Researcher: How does an antibody grip a surface that mixes charged side chains, which are costly to strip of water, with greasy tryptophan, leucine and proline? This site on the regulatory protein ArsR from Lunatibacter salilacus poses that problem.

The target is: MRLTRFNLSIGTQLMKALGDEARLRVLNLLINRGPMTISDLEHILDFTQTKTSRHVTYLKNSGMLTFQKLDQWVIYMIKDEVYEVINRFIDFVEKDATLKNDLEVYETLHTNRELAKNKISAHRWQQLRNI

The starting antibody Fv is: VH: QVQLQQSGAELMNPGASVKISCKSTGYYSTINIIEWVKQRPGHGLEWMGEIFLRLGVVNHNEKFKGKAIFTADASSNTAYMELSSLTSEDSAVYYCARFVPYGGKIATYWGQGTLVTVSA VL: DVLMTQTPLSLPVSLGDQASISCRSSQTLLNDNGNNLLEWYLQKPGQSPKLLIYKASNRASGVPDRVSGSGSGTDFTLKISRVEAEDLGVYYCFQTLELPYTFGGGTKLEIK

Computed backbone of the complex, before any changes:
């Protein structure tokens, strides 16, 4: 496991992607709670579908997220190449009250089986093994 | 540097239960899977099952369903395997291994193994 | 379950020899993405297994060029071009296409 070396242009693009509170909230959930759907993110963050889709699409197009289809679900996750950079940045802000609250909302919804990711069978999750 | 540290050797009576821990340290990715592998003396390796550390999702080898239970504490990056109703056939070294897919590549890290001995 | 058959069970060699180990699966290991989900591990005495090859032919980090994997579908081969003392131990193939994942029976590479 190694960080990909980035040139100045790619590094700047990553910093721009990190420079938005909504996108940091998305990244914090994906780092700390694993892959999930856009509908999961909008329910946890209390974003509109349009706002959620815009920020997830920005992160995907900037090279920070990838996705996998599991049955009818589209599961988003952080690309391995940028994982270490994102994780280190999230560590700097981990004590933020909004970020902590987002994780608590996740735990409540997940425990109550209200997330789309709760509906994916255990067998289907193994497909992530081979991305 | 990724490392897996397993709990120490166990000497057990038949019919008892034992819980083995596997603590993962070092760098992480979004997908972290802990595999459990059994190796009896004079036998090869046998896959027991896996847990997705952050998700808590478990896949069992049906042969070990009812014998082994897999759990995790994601906040401490520790996976557990509990073996129940121990018999002499459960005497083995048990390994945990961390599987990390990234960028089309695979990284796999192994614990040192935990010897479980069940008295006859 | 996918049956994994390794041959030979024991492979005595002299240092510097070429070694070749076969692994056959009871069904194809080729997934929908065109990858063969076959791994090779080496276990030295008293040690944990170490990944050598993944996806049939890709060397893991730190594995020397003299170790190579080939094959597709149901027939796979591990080759060591010039055996060194550090190559001695038991080699296992391992499939991850179908649950439950299964190991081959092992091949012991040892000095004549």
């Amino acid at each position: 496991m190694r960080l990909t070396r980035f040139n100045l242009s790619i590094g700047t693009q990553l910093m721009k992607a990190l420079g938005d509170e909504a996108r940091l909230r998305v990244l914090n959930l994906l780092i700390n709670r694993g892959p999930m759907t856009i509908s999961d993110l909008e329910h946890i963050l209390d974003f509109t579908q349009t706002k959620t889709s815009r920020h997830v699409t920005y992160l995907k197009n900037s090279g920070m997220l990838t996705f996998q289809k599991l049955d009818q679900w589209v599961i988003y996750m952080i690309k391995d190449e940028v994982y270490e950079v994102i994780n280190r940045f999230i560590d700097f802000v981990e004590k933020d009250a909004t970020l902590k609250n987002d994780l608590e909302v996740y735990e409540t919804l997940h425990t109550n089986r209200e997330l789309a990711k709760n509906k994916i069978s255990a067998h289907r999750w193994q497909q992530l093994r081979n991305i | 540097q990724v490392q897996l540290q397993q709990s120490g050797a166990e000497l057990m009576n038949p019919g008892a239960s034992v819980k083995i821990s596997c603590k993962s340290t070092g760098y992480y990715s979004t997908i972290n899977i802990i595999e459990w592998v059994k190796q009896r003396p004079g036998h090869g390796l046998e896959w027991m099952g896996e847990i997705f550390l952050r998700l808590g999702v478990v896949n069992h080898n049906e042969k070990f369903k009812g014998k082994a239970i897999f759990t995790a504490d994601a906040s401490s990056n520790t996976a557990y395997m509990e073996l129940s109703s121990l018999t002499s056939e459960d005497s083995a070294v048990y390994y945990c291994a961390r599987f990390v897919p990234y960028g089309g590549k695979i990284a796999t890290y192994w614990g040192q193994g935990t010897l479980v001995t069940v008295s006859a | 379950d996918v049956l994994m058959t390794q041959t030979p069970l024991s492979l005595p060699v002299s240092l510097g020899d070429q070694a070749s180990i076969s692994c056959r699966s009871s069904q194809t290991l080729l997934n929908d993405n065109g990858n063969n989900l076959l791994e090779w591990y080496l276990q030295k005495p008293g040690q944990s297994p170490k990944l050598l090859i993944y996806k049939a032919s890709n060397r893991a980090s730190g594995v020397p060029d003299r170790v190579s994997g080939s094959g597709s579908g149901t027939d796979f081969t591990l080759k060591i071009s010039r055996v060194e003392a550090e190559d001695l131990g038991v080699y296992y193939c391992f499939q991850t296409l179908e649950l439950p994942y299964t190991f081959g029976g092992g091949t012991k590479l040892e000095i004549k």

Modeller: Every structure and binding effect discussed here is computed, not measured. Numbering runs sequentially along each chain, without an antibody scheme. Each mutant is made from the running best and compared with it.

Researcher: What does light Y101F do in CDR-L3?

Modeller: Predicted affinity falls. Tyrosine lies against target R129, and phenylalanine keeps that contact and adds target Q126. However, light T96 loses target R129 and heavy Y27 loses target M1. The hydroxyl may suit these polar surroundings.

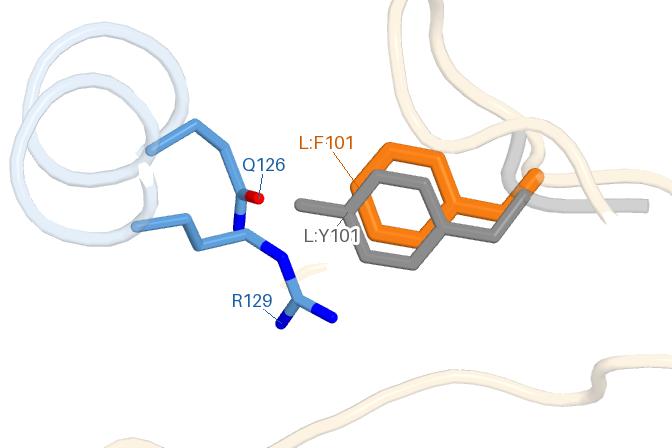
Light Y101F beside target Q126 and R129, with the old side chain gray, the new one orange and target residues blue. Here and below, any dashes link polar atoms that lie close in one sampled model; only those that persist from model to model count as bonds in the text.

Researcher: And heavy F99W, in CDR-H3?

Modeller: It ranks about the same, so phenylalanine stays. Both rings meet target R129, and tryptophan also reaches target I131. Light Y101 gains a hydrogen bond to that arginine while light T96 loses contact with it, perhaps an even trade.

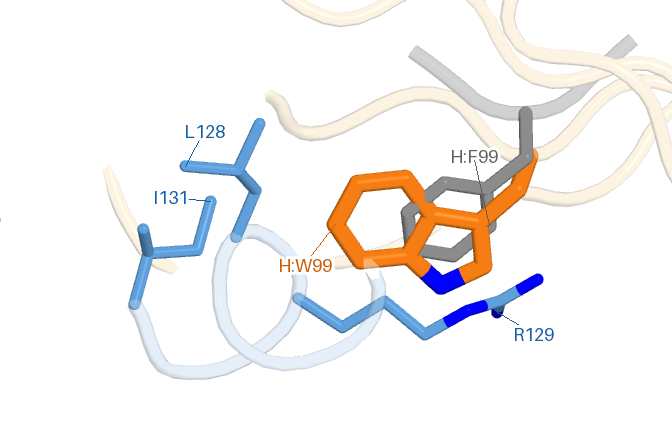
Heavy F99W with target L128, R129 and I131.

Researcher: What about heavy F52G, in CDR-H2?

Modeller: Predicted affinity is far lower. Phenylalanine rests against target W125 and L128, whereas the glycine mutant cannot be placed reliably. Removing the ring probably takes away important hydrophobic support.

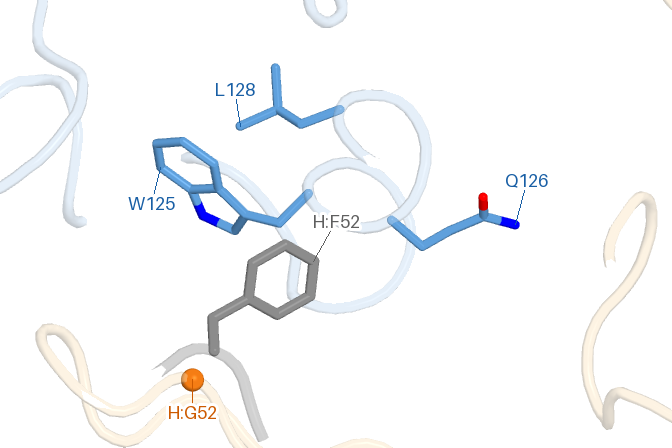
Heavy F52G laid onto the earlier design's pose, with target W125, Q126 and L128.

Researcher: How does heavy L55Y fare in that loop?

Modeller: It ranks worse. Leucine touches target P35 and W125, and tyrosine adds target G34 and L128. Heavy Y27 also trades target M1 for a hydrogen bond to target R2. These broader contacts do not explain the decline.

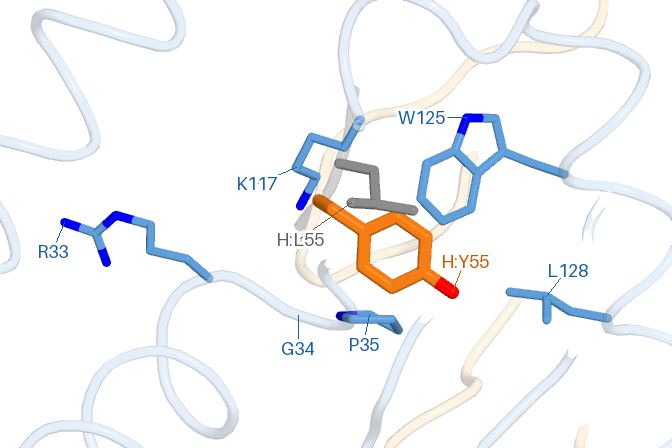
Heavy L55Y with target G34, P35, W125 and L128.

Researcher: And nearby heavy V57F?

Modeller: Predicted affinity falls sharply. Valine fits against target A122 and W125, but with phenylalanine no dependable arrangement emerges. The space beside this helix may be too tight for a ring.

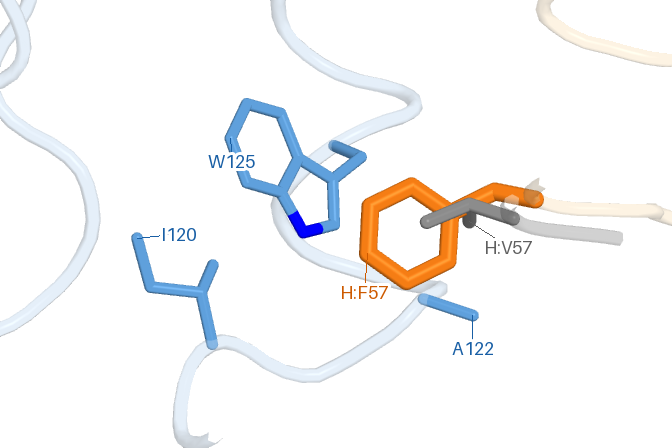
Heavy V57F with target I120, A122 and W125.

Researcher: What happens with heavy I31F, in CDR-H1?

Modeller: It ranks far worse. Isoleucine contacts target L128, while phenylalanine also reaches target P35, M77 and W125. Light T96 exchanges target R129 for a backbone hydrogen bond to target N130, and light Y101 gains target Q126. Changes that far away suggest the bulk shifts how the antibody sits.

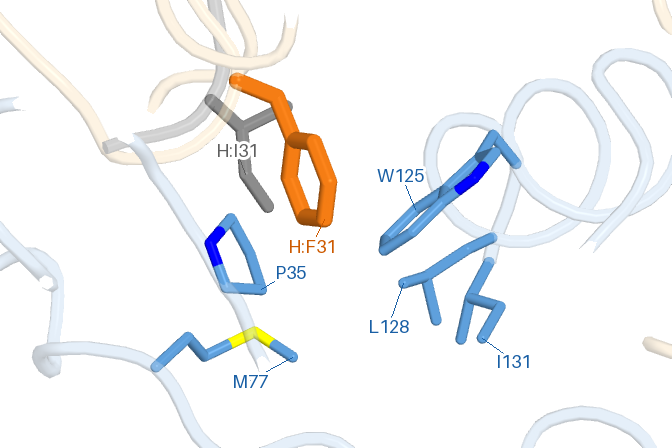
Heavy I31F with target P35, M77, W125 and L128.

Researcher: What does light Y101G do?

Modeller: It is predicted to destabilize the complex. Glycine loses the ring's contact with target R129 and finds no lasting replacement, and heavy Y27 again loses target M1. Together with the phenylalanine result, this suggests the whole tyrosine, hydroxyl included, is useful.

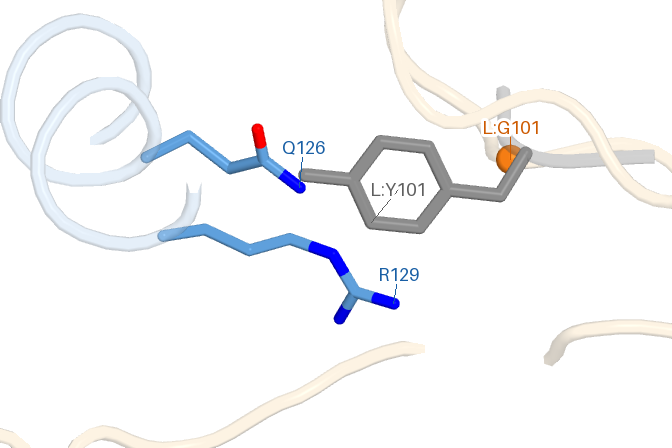
Light Y101G with target Q126 and R129.

Researcher: And heavy S29W, in CDR-H1?

Modeller: Predicted affinity rises, and this becomes the running best. Serine only grazes target D80 and Y83, whereas tryptophan settles against D80. Heavy R54 gains a hydrogen bond to the backbone of target I31, though light T96 loses target R129. The broad indole plausibly covers surface that serine cannot.

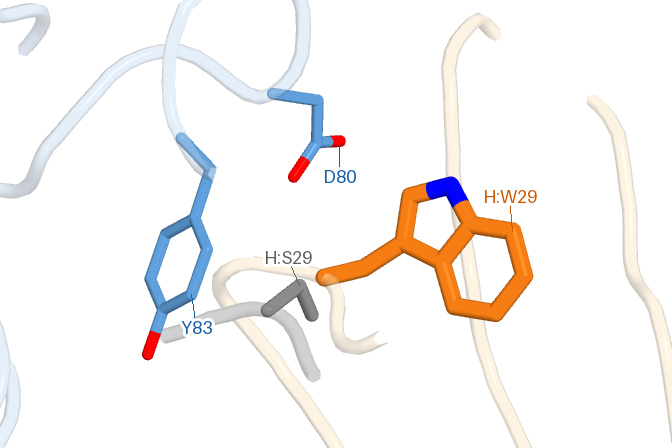
Heavy S29W with target D80 and Y83.

Researcher: With heavy W29 carried forward, what does heavy Y102D do in CDR-H3?

Modeller: Predicted affinity is lower. Tyrosine only brushes target D80 and I131, aspartate holds no persistent contact, and heavy P101 loses target R129. The ring may support the loop, or the new negative charge may be unwelcome near target D80.

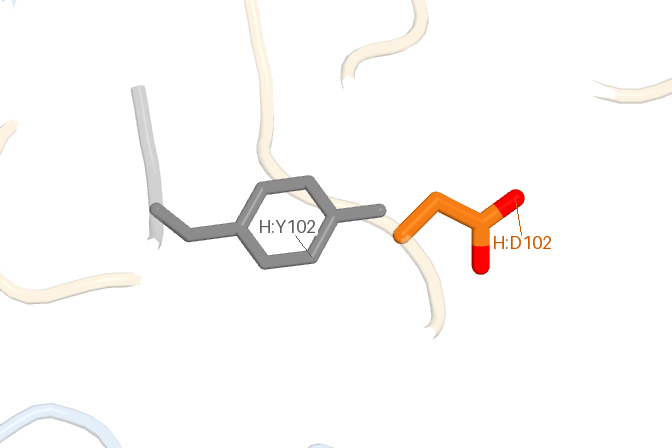
Heavy Y102D, with the old binder laid onto the new pose and no target residue close enough to draw.

Researcher: What about heavy G104I, in the same loop?

Modeller: The mutant ranks worse. Glycine forms a backbone-to-backbone hydrogen bond with target I131, while isoleucine makes no stable contact. Light L99 loses target Q126, and contacts gained elsewhere with target D80, R129 and N130 do not compensate. A branched residue may resist the backbone shape that the bond requires.

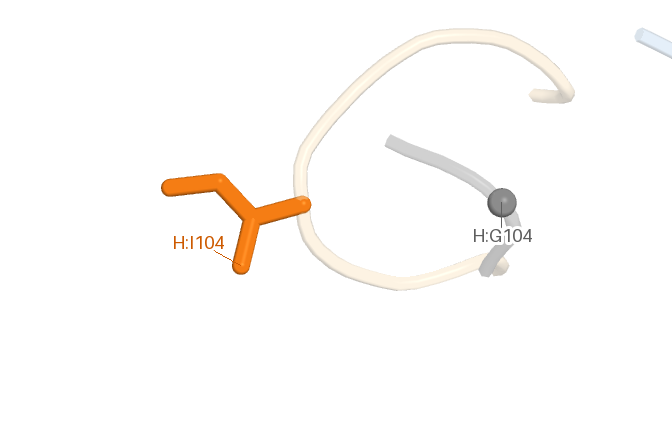
Heavy G104I, with the old binder laid onto the new pose and no target residue near enough to show.

Researcher: And heavy R54G, in CDR-H2?

Modeller: It is predicted to destabilize the complex greatly. Arginine donates a hydrogen bond to the backbone of target I31, whereas glycine merely skims target N32 and R33. Reaching that backbone probably takes a long polar side chain.

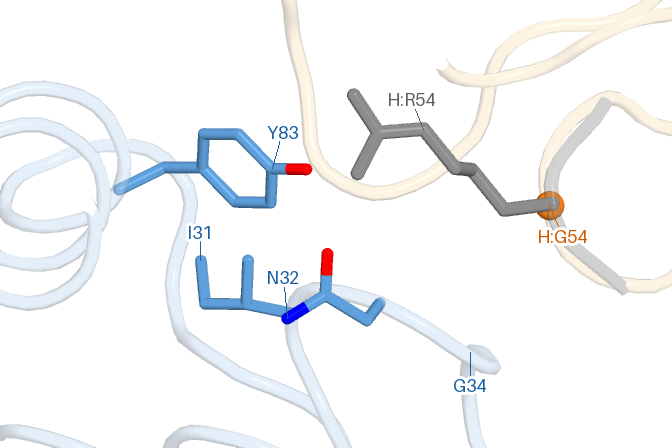
Heavy R54G with target I31, N32, G34 and Y83.

Researcher: How does heavy N59W fare, further along?

Modeller: It ranks far worse. Asparagine sits lightly against target A122 and H123, and the tryptophan mutant has no trustworthy placement. Crowding is a plausible cause, since a light contact need not mean spare room.

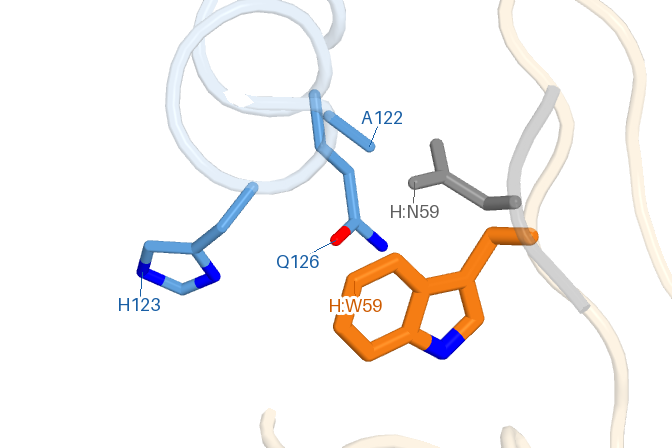
Heavy N59W with target A122, H123 and Q126.

Researcher: What does heavy F52L do?

Modeller: Predicted affinity falls steeply. Phenylalanine lies against target W125 in the running best, and leucine, like glycine, leaves the complex without a convincing geometry. Hydrophobicity alone seems insufficient, so the flat aromatic shape probably matters.

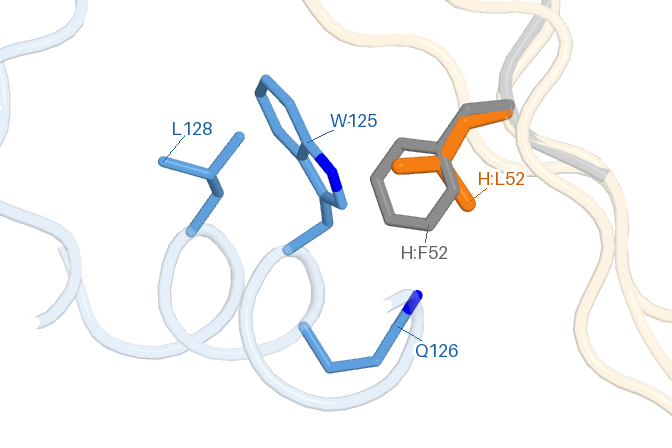
Heavy F52L with target W125, Q126 and L128.

Researcher: And heavy P101L, in CDR-H3?

Modeller: Predicted affinity is much lower. Proline contacts target R129 and I131, but leucine keeps only I131, and heavy R54 loses its bond to the target backbone. Proline's rigidity may hold the loop in a useful shape.

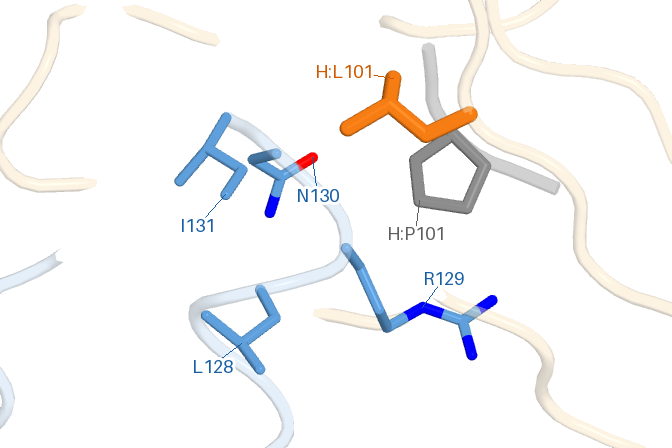
Heavy P101L with target L128, R129, N130 and I131.

Researcher: What about light L97H, in CDR-L3?

Modeller: Predicted affinity is essentially unchanged, and leucine stays. It hardly reaches target Q126, and histidine has no consistent target partner, so this side chain appears peripheral.

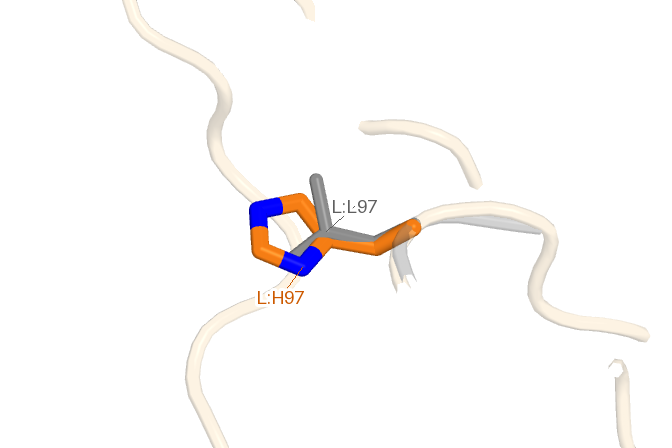
Light L97H, with no target residue close enough to draw.

Researcher: What happens with heavy Y28F, in CDR-H1?

Modeller: This mutation is predicted to stabilize the complex and joins the running best. Tyrosine makes only glancing contact with target Y83 and E84, while phenylalanine hydrogen-bonds to E84 through its own backbone. The ring cannot make that bond, so losing the hydroxyl presumably lets the loop settle differently.

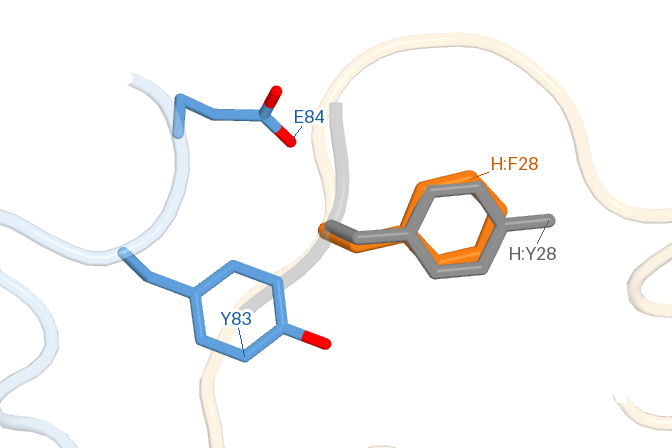
Heavy Y28F with target Y83 and E84.

Researcher: With heavy F28 in place, what does heavy W29S do?

Modeller: The reversion ranks worse, so tryptophan stays. Its packing against target D80 gives way to serine's faint contact with target D80 and Y83. Heavy R54 also loses target N32, heavy Y102 loses target R2, and heavy G104 loses its backbone bond to target I131. Tryptophan may therefore steady the interface beyond its own loop.

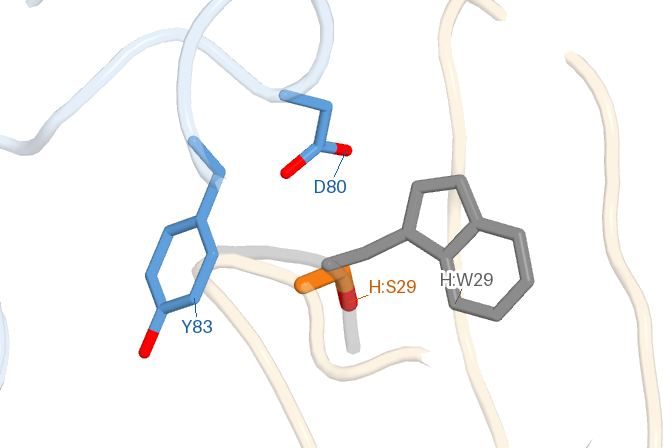
Heavy W29S with target D80 and Y83.

Researcher: Which design is best overall?

Modeller: The one carrying heavy Y28F and S29W. It ranks better than the start, and its interface is predicted with confidence.

Its sequence is: VH: QVQLQQSGAELMNPGASVKISCKSTGYFWTINIIEWVKQRPGHGLEWMGEIFLRLGVVNHNEKFKGKAIFTADASSNTAYMELSSLTSEDSAVYYCARFVPYGGKIATYWGQGTLVTVSA VL: DVLMTQTPLSLPVSLGDQASISCRSSQTLLNDNGNNLLEWYLQKPGQSPKLLIYKASNRASGVPDRVSGSGSGTDFTLKISRVEAEDLGVYYCFQTLELPYTFGGGTKLEIK

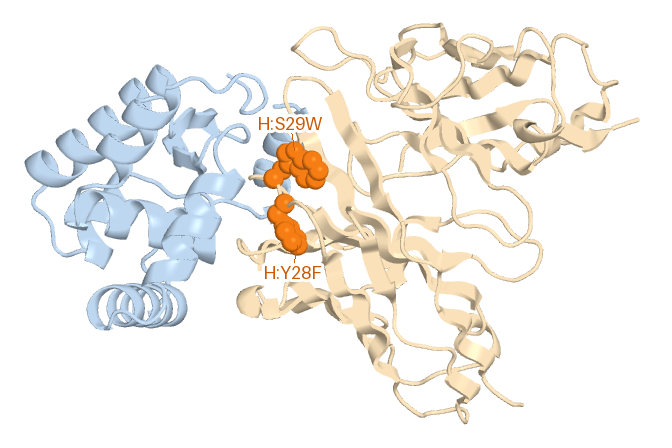
The whole final complex, with the target pale blue, the binder pale orange and the side chains changed by heavy Y28F and S29W as orange spheres.

Researcher: What does this target want from a binder?

Modeller: The predictions favor surrounding target R129 with both charge and rings. Heavy E35 and E50 supply salt bridges, though no mutant tests them, while heavy I33, F99 and P101 and light Y101 enclose it. Proline is preferred to leucine at heavy 101, either tested aromatic serves at heavy 99, and light 101 favors tyrosine, which hydrogen-bonds to target Q126 in the final complex.

Around target W125 and L128, they favor an aromatic ring at heavy 52 and aliphatic side chains at heavy 31, 55 and 57. Near target D80 and E84, they favor tryptophan at heavy 29 and phenylalanine at heavy 28, beside the hydrogen-bonding heavy T30. The target's backbone is best met by a long donor at heavy 54, a small polar residue at heavy 59 and glycine at heavy 104.

The changes to avoid are bulky rings at heavy 31, 55, 57 and 59, aspartate at heavy 102, and trimming heavy W29, F52 or R54. Touching more of this target does not by itself raise predicted affinity.